# Shaping a minibinder against a ubiquitin-like domain

The target is a ubiquitin-like domain-containing protein from Plasmodiophora brassicae, and the binder is a 91-residue minibinder. All structures and binding effects described here are inferred by computation, not observed in experiments.

Target sequence: MGGRGEYLRLKRQKTTVFVHADPEDTIRTVKERLGEAIGVTPEDIRVHRSLDEGNPPLDESLSLVELSIANDVELYFALKIKPDKPPEETGEEAEEETEETWEKPVAELISFGEQLSSST

Starting binder: SNSPYIPLQVPKDGKTTIYVIGEVDFMAELLEKVFSEFPGQRKALKFSDSEKEAIKKKISEAKNGDIIEINGFSFKVTKNGKKVKLELIEQ

Predicted structure:
């Protein structure tokens, strides 16, 4: 039984994309909609359940219900690094860049301008 | 200013990018979620039925590339077939 108007929050760095998705939709469909929003081919997107190191990207053939992803769940995505020219800071990083064509999944809180307030 | 719940951290000078993509009929409900995540928004945002209808009409009447205002925020509208993308324009 699907929810009423389900949607996902997909976060990367300072980017958040809210995408309508039904429980029967696959991760592939989610990647297609996400790519449409940010102007990226689905082949250049990986979706992750968490920011933990070592977790593989979600299998794009699986549906949200198969993955037990409920309404309003926050997921993360990372983009393929487009090699333009390697940084010259270290050769090790150049070798890592060659082997790791994908950025690390990272997400930041939404922020606007200069509105600093105490967090407690 | 001791809020019992602080869903946001410190605002920064960086560029926040928010996209909402879907069909017009669902956009008002999606925007309720979007605005609820905005920093400084301490109240859950809920649109009335008439507000949802007005938002739907505003989006439906917008042309590709238009900038429209919803709940005090400006969005650039991109239309692709039956799908609509809203991109938040941070002022």
């Amino acid at each position: 039984m699907g929810g009423r108007g389900e949607y996902l929050r997909l976060k990367r760095q300072k980017t958040t994309v809210f995408v309508h998705a039904d429980p029967e939709d696959t991760i592939r469909t989610v990647k297609e909609r996400l790519g449409e929003a940010i102007g990226v081919t689905p082949e250049d997107i990986r979706v992750h359940r968490s920011l933990d190191e070592g977790n593989p990207p979600l299998d794009e053939s699986l549906s949200l219900v198969e993955l037990s992803i409920a309404n309003d769940v926050e997921l993360y995505f990372a983009l393929k690094i487009k090699p333009d020219k390697p940084p010259e800071e270290t050769g090790e990083e150049a070798e890592e860049e060659t082997e790791e064509t994908w950025e690390k999944p990272v997400a930041e809180l939404i922020s606007f301008g200069e509105q600093l307030s105490s967090s407690t | 200013s001791n809020s019992p719940y602080i869903p946001l951290q410190v605002p920064k000078d960086g560029k926040t990018t928010i996209y909402v993509i879907g069909e017009v009929d669902f956009m008002a409900e999606l925007l309720e979620k979007v605005f609820s995540e905005f920093p400084g928004q301490r109240k859950a945002l809920k649109f009335s039925d008439s507000e949802k209808e007005a938002i739907k009409k505003k989006i439906s009447e917008a042309k590709n590339g238009d900038i429209i205002e919803i709940n005090g925020f400006s969005f650039k509208v991109t239309k692709n077939g039956k799908k609509v993308k809203l991109e938040l324009i941070e002022q």

The site centres on the target strand from T15 to H20, which pairs with the binder's first strand. On one side lies a target helix bearing R33, E36, A37 and I38. On the other, the binder's first helix covers target Y7 and F18, near the charged R9, K11 and D72. Each mutant is made from, and compared with, the incumbent, meaning the best design so far.

## The leading loop and first helix

Q: Binder P11, in a loop, has no lasting contact with the target. What does P11D do?

A: It is predicted to be harmless but no better, and is not kept. The aspartate only grazes target K14 and T15, probably too lightly to matter.

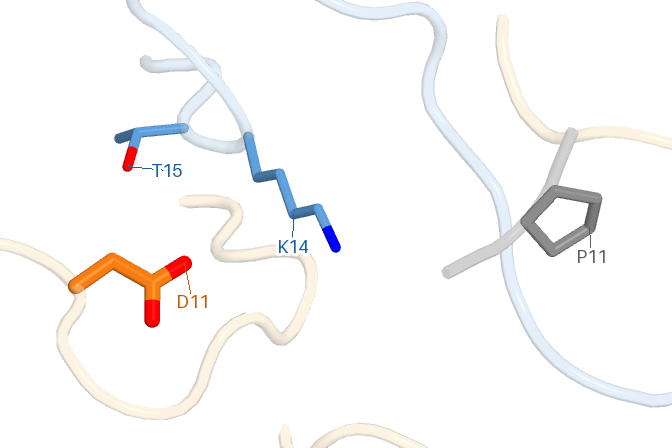
P11D near target K14 and T15, with the old binder laid onto the new pose, the old side chain gray, the new one orange and target residues blue. The close-ups each come from a single predicted structure, whose polar contacts are dashed; the description keeps to bonds found in a majority of the models.

Q: Binder F26, in the first helix, rests against target G5 and H20. How does F26I fare?

A: The modelled interaction gets stronger, and this mutant becomes the incumbent. Isoleucine keeps the H20 contact, and binder L30 now reaches target G5 and H20. A smaller hydrophobic side chain may let the helix settle more comfortably.

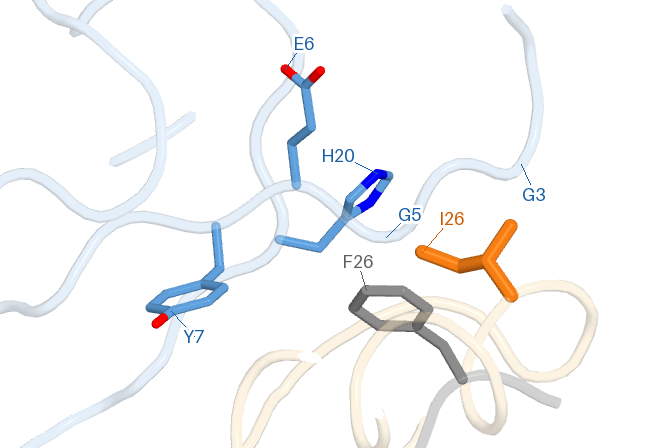
F26I with target G3, G5, E6, Y7 and H20.

Q: Binder K33, in that helix, touches target G5 and Y7, while P39, in the following loop, touches target G113 and L116. What comes of K33R with P39L?

A: The calculation favors the pair, and both are carried forward. The arginine lies against target Y7, R9 and F18 and forms a salt bridge with D72, while the leucine merely brushes target F112. Arginine's broad, charged tip plausibly suits this aromatic and acidic patch despite the nearby positive R9, but neither mutation is tested alone.

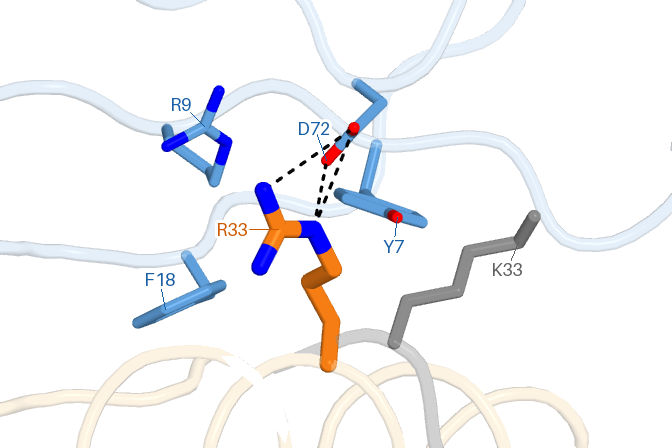
K33R with target Y7, R9, F18 and D72, the old binder overlaid on the new pose.

## Around the paired strands

Q: Binder G22, ending the first strand, lightly touches target H20. What happens with G22D?

A: The mutant is much less likely to bind, by the model. Aspartate finds no steady partner, the pose shifts, and binder T17 loses its backbone hydrogen bond to target K14. There may be no room for a side chain here.

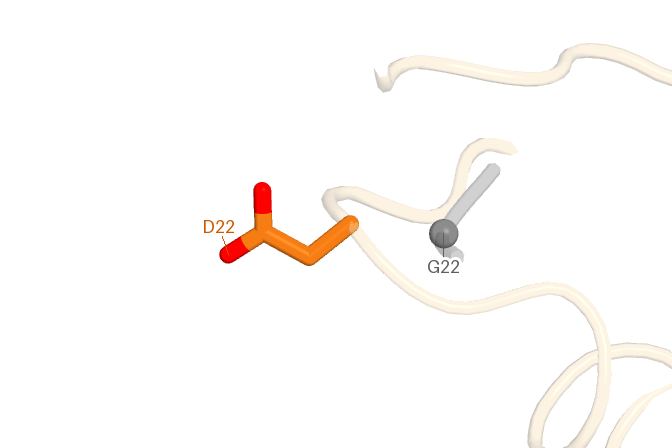
G22D, with the old binder overlaid on the new pose.

Q: Binder E23, in the next loop, also skims target H20. What about E23D?

A: It is computed to be unfavorable. The aspartate contacts H20 and makes a backbone hydrogen bond to it, but binder E37 loses its salt bridge with target K11. The shifted pose may cost more than the local gain.

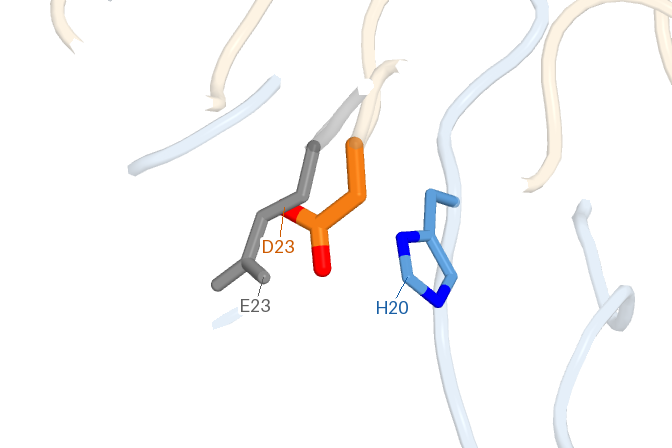
E23D beside target H20.

Q: Binder Y19 pairs its backbone with target T16 and F18 and lays its ring against T15, V17 and I38. What does Y19E do?

A: The modelled interaction gets much weaker. Backbone pairing and the V17 contact survive, but packing against target T15 and I38 is gone. A charged glutamate is probably a poor cover for this largely nonpolar surface.

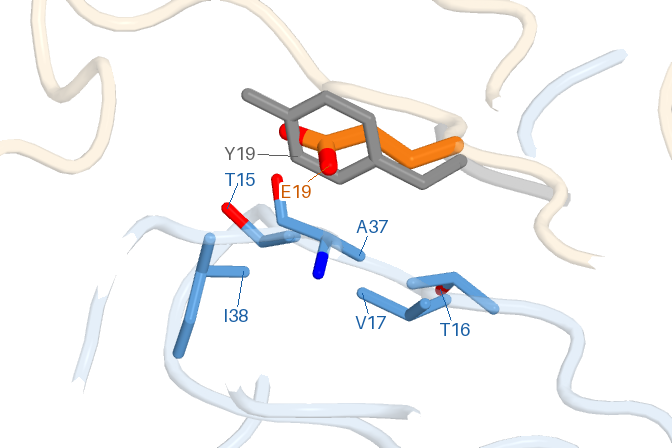
Y19E with target T15, T16, V17, A37 and I38.

Q: Back at binder G22, on the fringe of target H20, how does the hydrophobic G22L fare?

A: It is strongly disfavored by the calculation. Leucine makes no stable contact, and binder I21 loses its backbone bonds to target F18 and H20. Since aspartate also disturbs the pairing, glycine's small size or backbone freedom seems to be what counts.

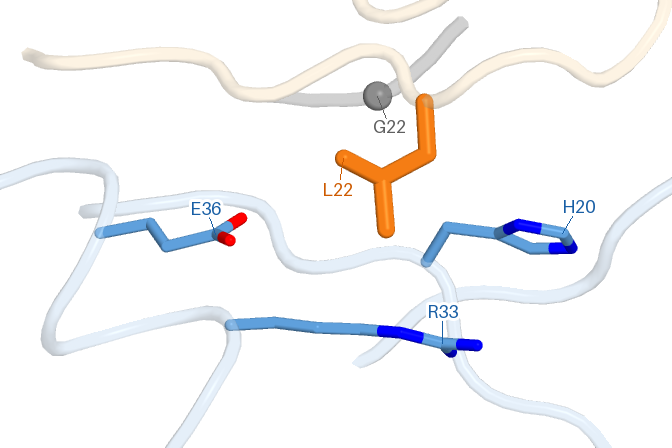
G22L with target H20, R33 and E36.

Q: Binder P7, in the leading loop, grazes target E103, and binder R33 contacts target Y7, R9, F18 and D72. What follows from P7R with R33K?

A: Together they are predicted to be very harmful. Binder R7 finds no partner, and the lysine retains only target Y7. Losing the salt bridge and packing is a likely cause, though P7R may contribute.

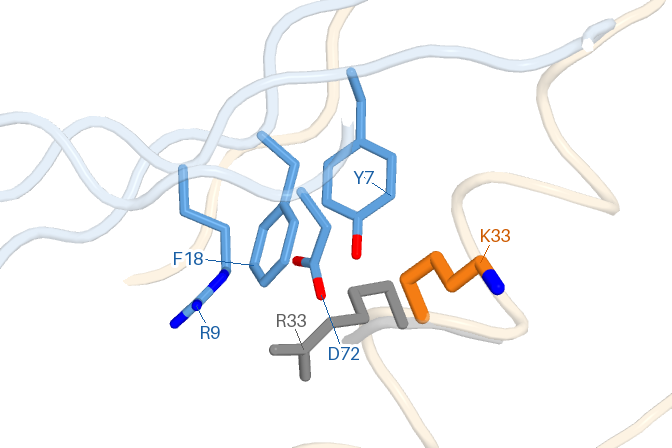
R33K with target Y7, R9, F18 and D72.

Q: Binder Y19 covers target T15, V17 and I38. What if Y19F removes just its hydroxyl?

A: The modelled interaction gets weaker. Phenylalanine keeps the same partners, so the local contacts do not explain the result. Elsewhere, binder I26 parts from target E6 as the pose shifts.

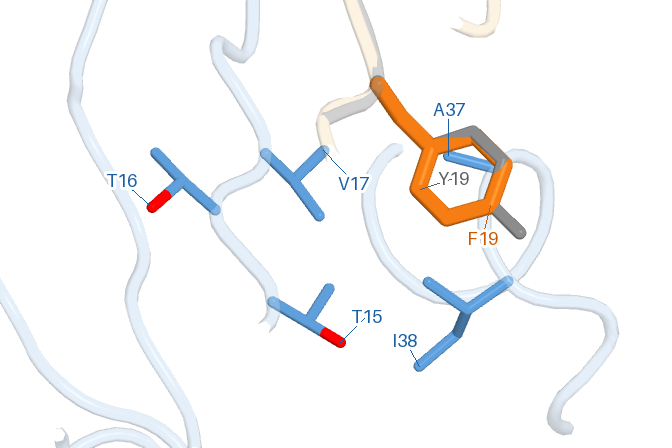
Y19F with target T15, T16, V17, A37 and I38.

## The helix face and outlying loops

Q: Binder I26 sits on target G5, E6 and H20, and binder R33 spans target Y7, R9, F18 and D72. What do I26E and R33K do together?

A: They are strongly disfavored by the calculation, which cannot place the binder reliably, so no new contacts can be read. Glutamate near target E6 might be repelled, and lysine might miss D72, but the effects cannot be separated.

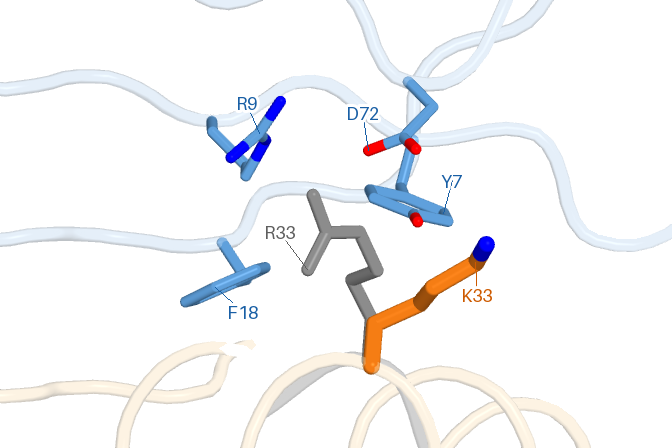
R33K with target Y7, R9, F18 and D72.

Q: Binder K15, in the loop before the first strand, just reaches target K14. What is the effect of K15W?

A: Binding becomes far less likely, by the model. Tryptophan touches K14 just as faintly, while the pose moves and binder I26 loses target E6. These small changes do not account for so large a drop.

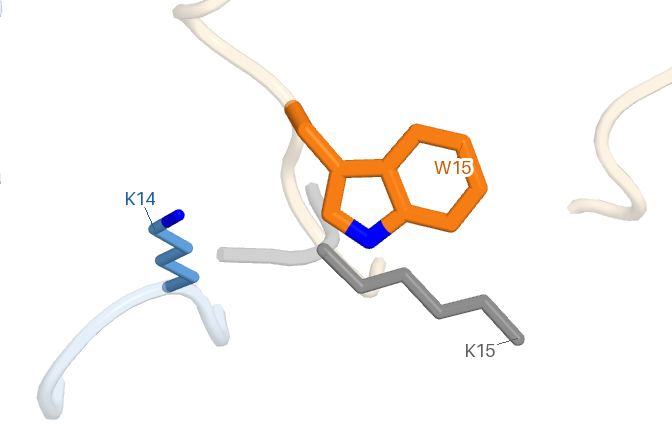
K15W beside target K14, the old binder overlaid on the new pose.

Q: Binder S3, near the start of the chain, has no regular target partner. What does S3H do?

A: It is computed to be neutral, and the incumbent stays. Histidine has no steady contact either, which suggests that this position lies outside the working interface.

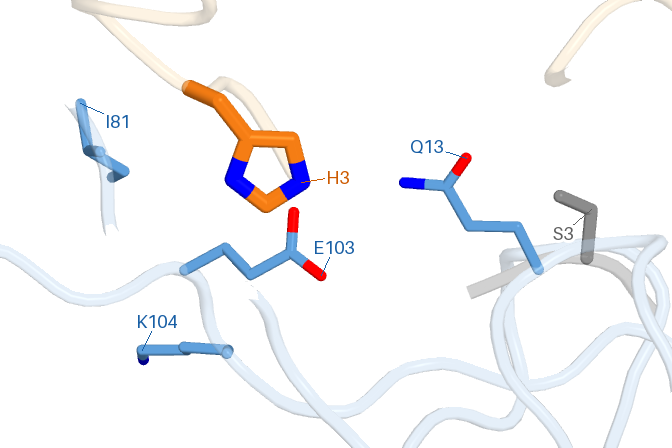
S3H with target Q13, I81, E103 and K104, the old binder overlaid on the new pose.

## The flanks of the target strand

Q: Binder Y19 covers target T15, V17 and I38. Binder I21 pairs with the backbone of target F18 and H20 and nestles against target V19, R33, E36 and A37. How does Y19M with I21D fare?

A: The pair is predicted to be harmful. The strand slips in register: methionine takes over the bonds to target F18 and H20, and aspartate forms a salt bridge with target R33. This rearrangement may partly offset the loss of the original packing.

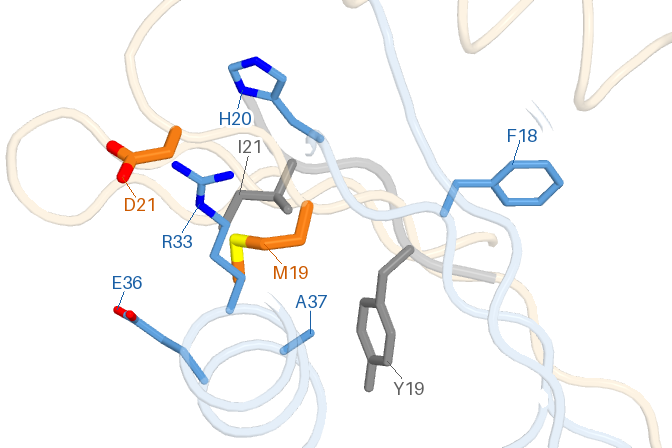
Y19M and I21D with target F18, H20, R33, E36 and A37, the old binder overlaid on the new pose.

Q: Binder Y5, in the leading loop, has no stable contact, whereas I21 meets target V19, R33, E36 and A37. What about Y5L with I21L?

A: The modelled interaction gets far weaker. Binder L5 remains unengaged, and L21 keeps its backbone bonds but packs only against target R33. Isoleucine's branching close to the backbone may fit better, although Y5L could share the blame.

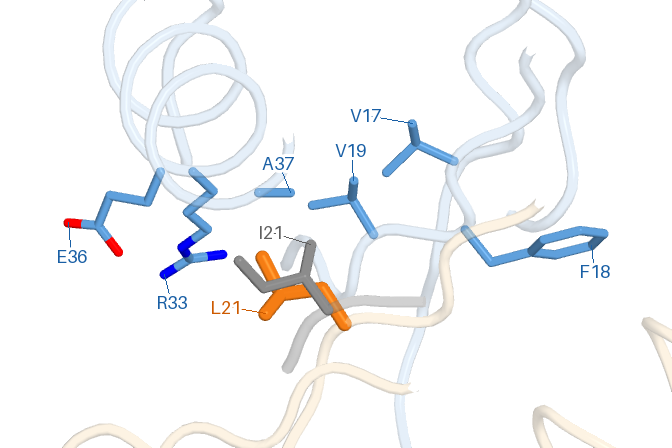
I21L with target V17, F18, V19, R33, E36 and A37.

Q: With binder I21 in that same niche and loop residue P4 making no steady contact, what do P4S and I21A do?

A: They are computed to be highly unfavorable. Serine brushes target L116, and alanine preserves the backbone pairing but none of the packing. It is probably too short for the niche, though it is not tested alone.

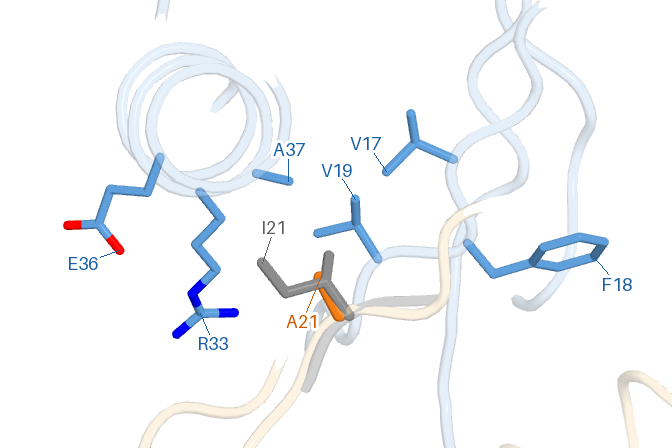
I21A with target V17, F18, V19, R33, E36 and A37.

Q: Binder I26 touches target G5, E6 and H20, and binder N80, in the third strand, hydrogen-bonds to target E36. What comes of I26V with N80D?

A: The calculation strongly disfavors them. Valine no longer reaches target E6, and aspartate replaces the hydrogen bond with a negative charge beside E36. Repulsion and reduced packing may both contribute.

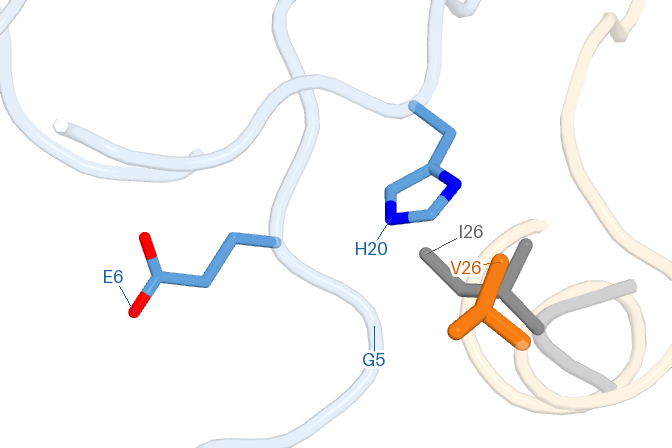
I26V with target G5, E6 and H20.

Q: Binder K83, in the fourth strand, forms a salt bridge with target E36. What does K83R do?

A: It is predicted to be helpful and joins the incumbent. Arginine keeps the bridge and adds packing against target R33 and E36. The broader contact apparently outweighs the nearness of target R33's positive charge.

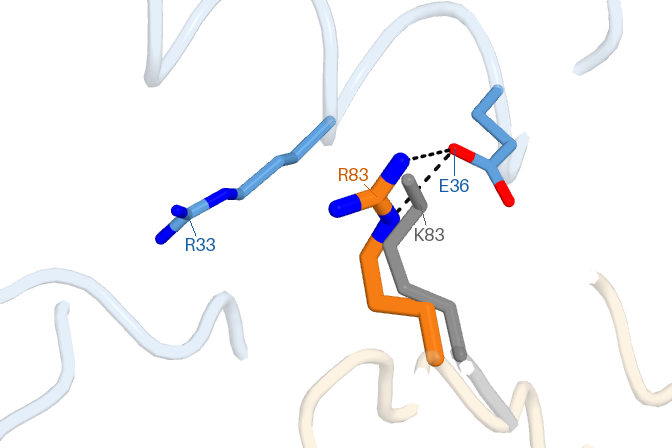
K83R with target R33 and E36.

Q: Binder V34, in the first helix, leans on target F18. How does V34D fare?

A: This mutant is far less likely to bind, by the model. Aspartate still touches F18 and gains a salt bridge with target R9, but it sits near target D72, and binder R33 loses its packing on R9 and F18. Burying a charge near another acid probably costs more than the bridge returns.

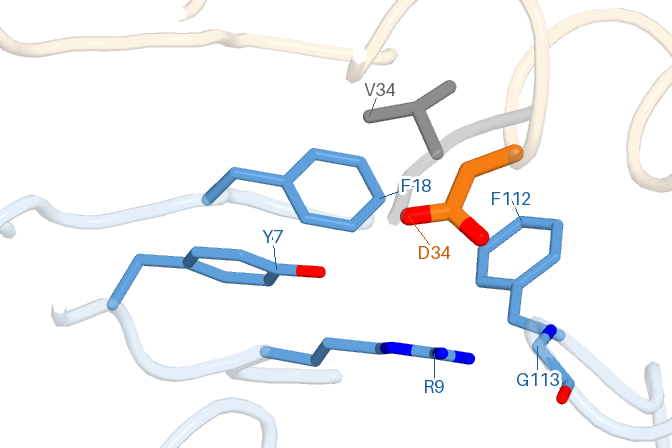
V34D with target Y7, R9, F18, F112 and G113.

## The whole interface

The best design carries F26I, K33R, P39L and K83R. The calculation favors it by a wide margin over the start, and its interface is confidently predicted.

Final binder: SNSPYIPLQVPKDGKTTIYVIGEVDIMAELLERVFSEFLGQRKALKFSDSEKEAIKKKISEAKNGDIIEINGFSFKVTKNGKRVKLELIEQ

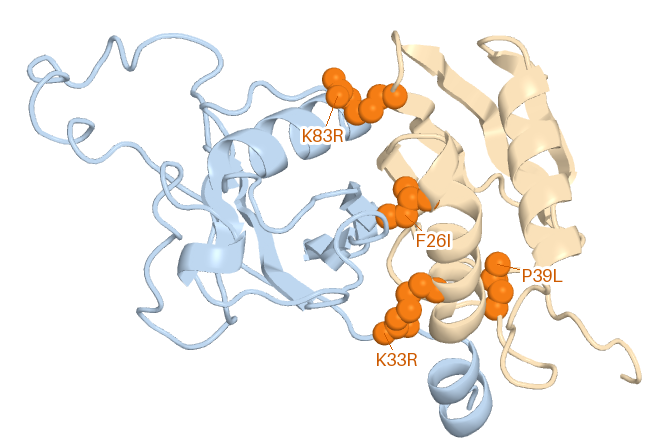
The final complex, with the target pale blue, the binder pale orange and the side chains that differ from the start as orange spheres.

The predictions favor a binder strand paired with the target backbone from K14 to H20. On that binder strand, they prefer tyrosine at 19, glycine at 22 and, judging from double mutants, isoleucine at 21. On the binder helix, they favor compact hydrophobic side chains, isoleucine at 26 and valine at 34, and probably arginine at 33 to reach target Y7, F18 and D72. Facing target E36, they prefer arginine at binder 83 and appear to favor a neutral hydrogen-bond donor at 80.

They argue against adding a side chain at binder 22, trimming the packing at 19 or 21, and placing acids on nonpolar patches or beside the target's own acids. A new salt bridge or hydrogen bond does not ensure stronger predicted binding when neighbouring contacts are lost.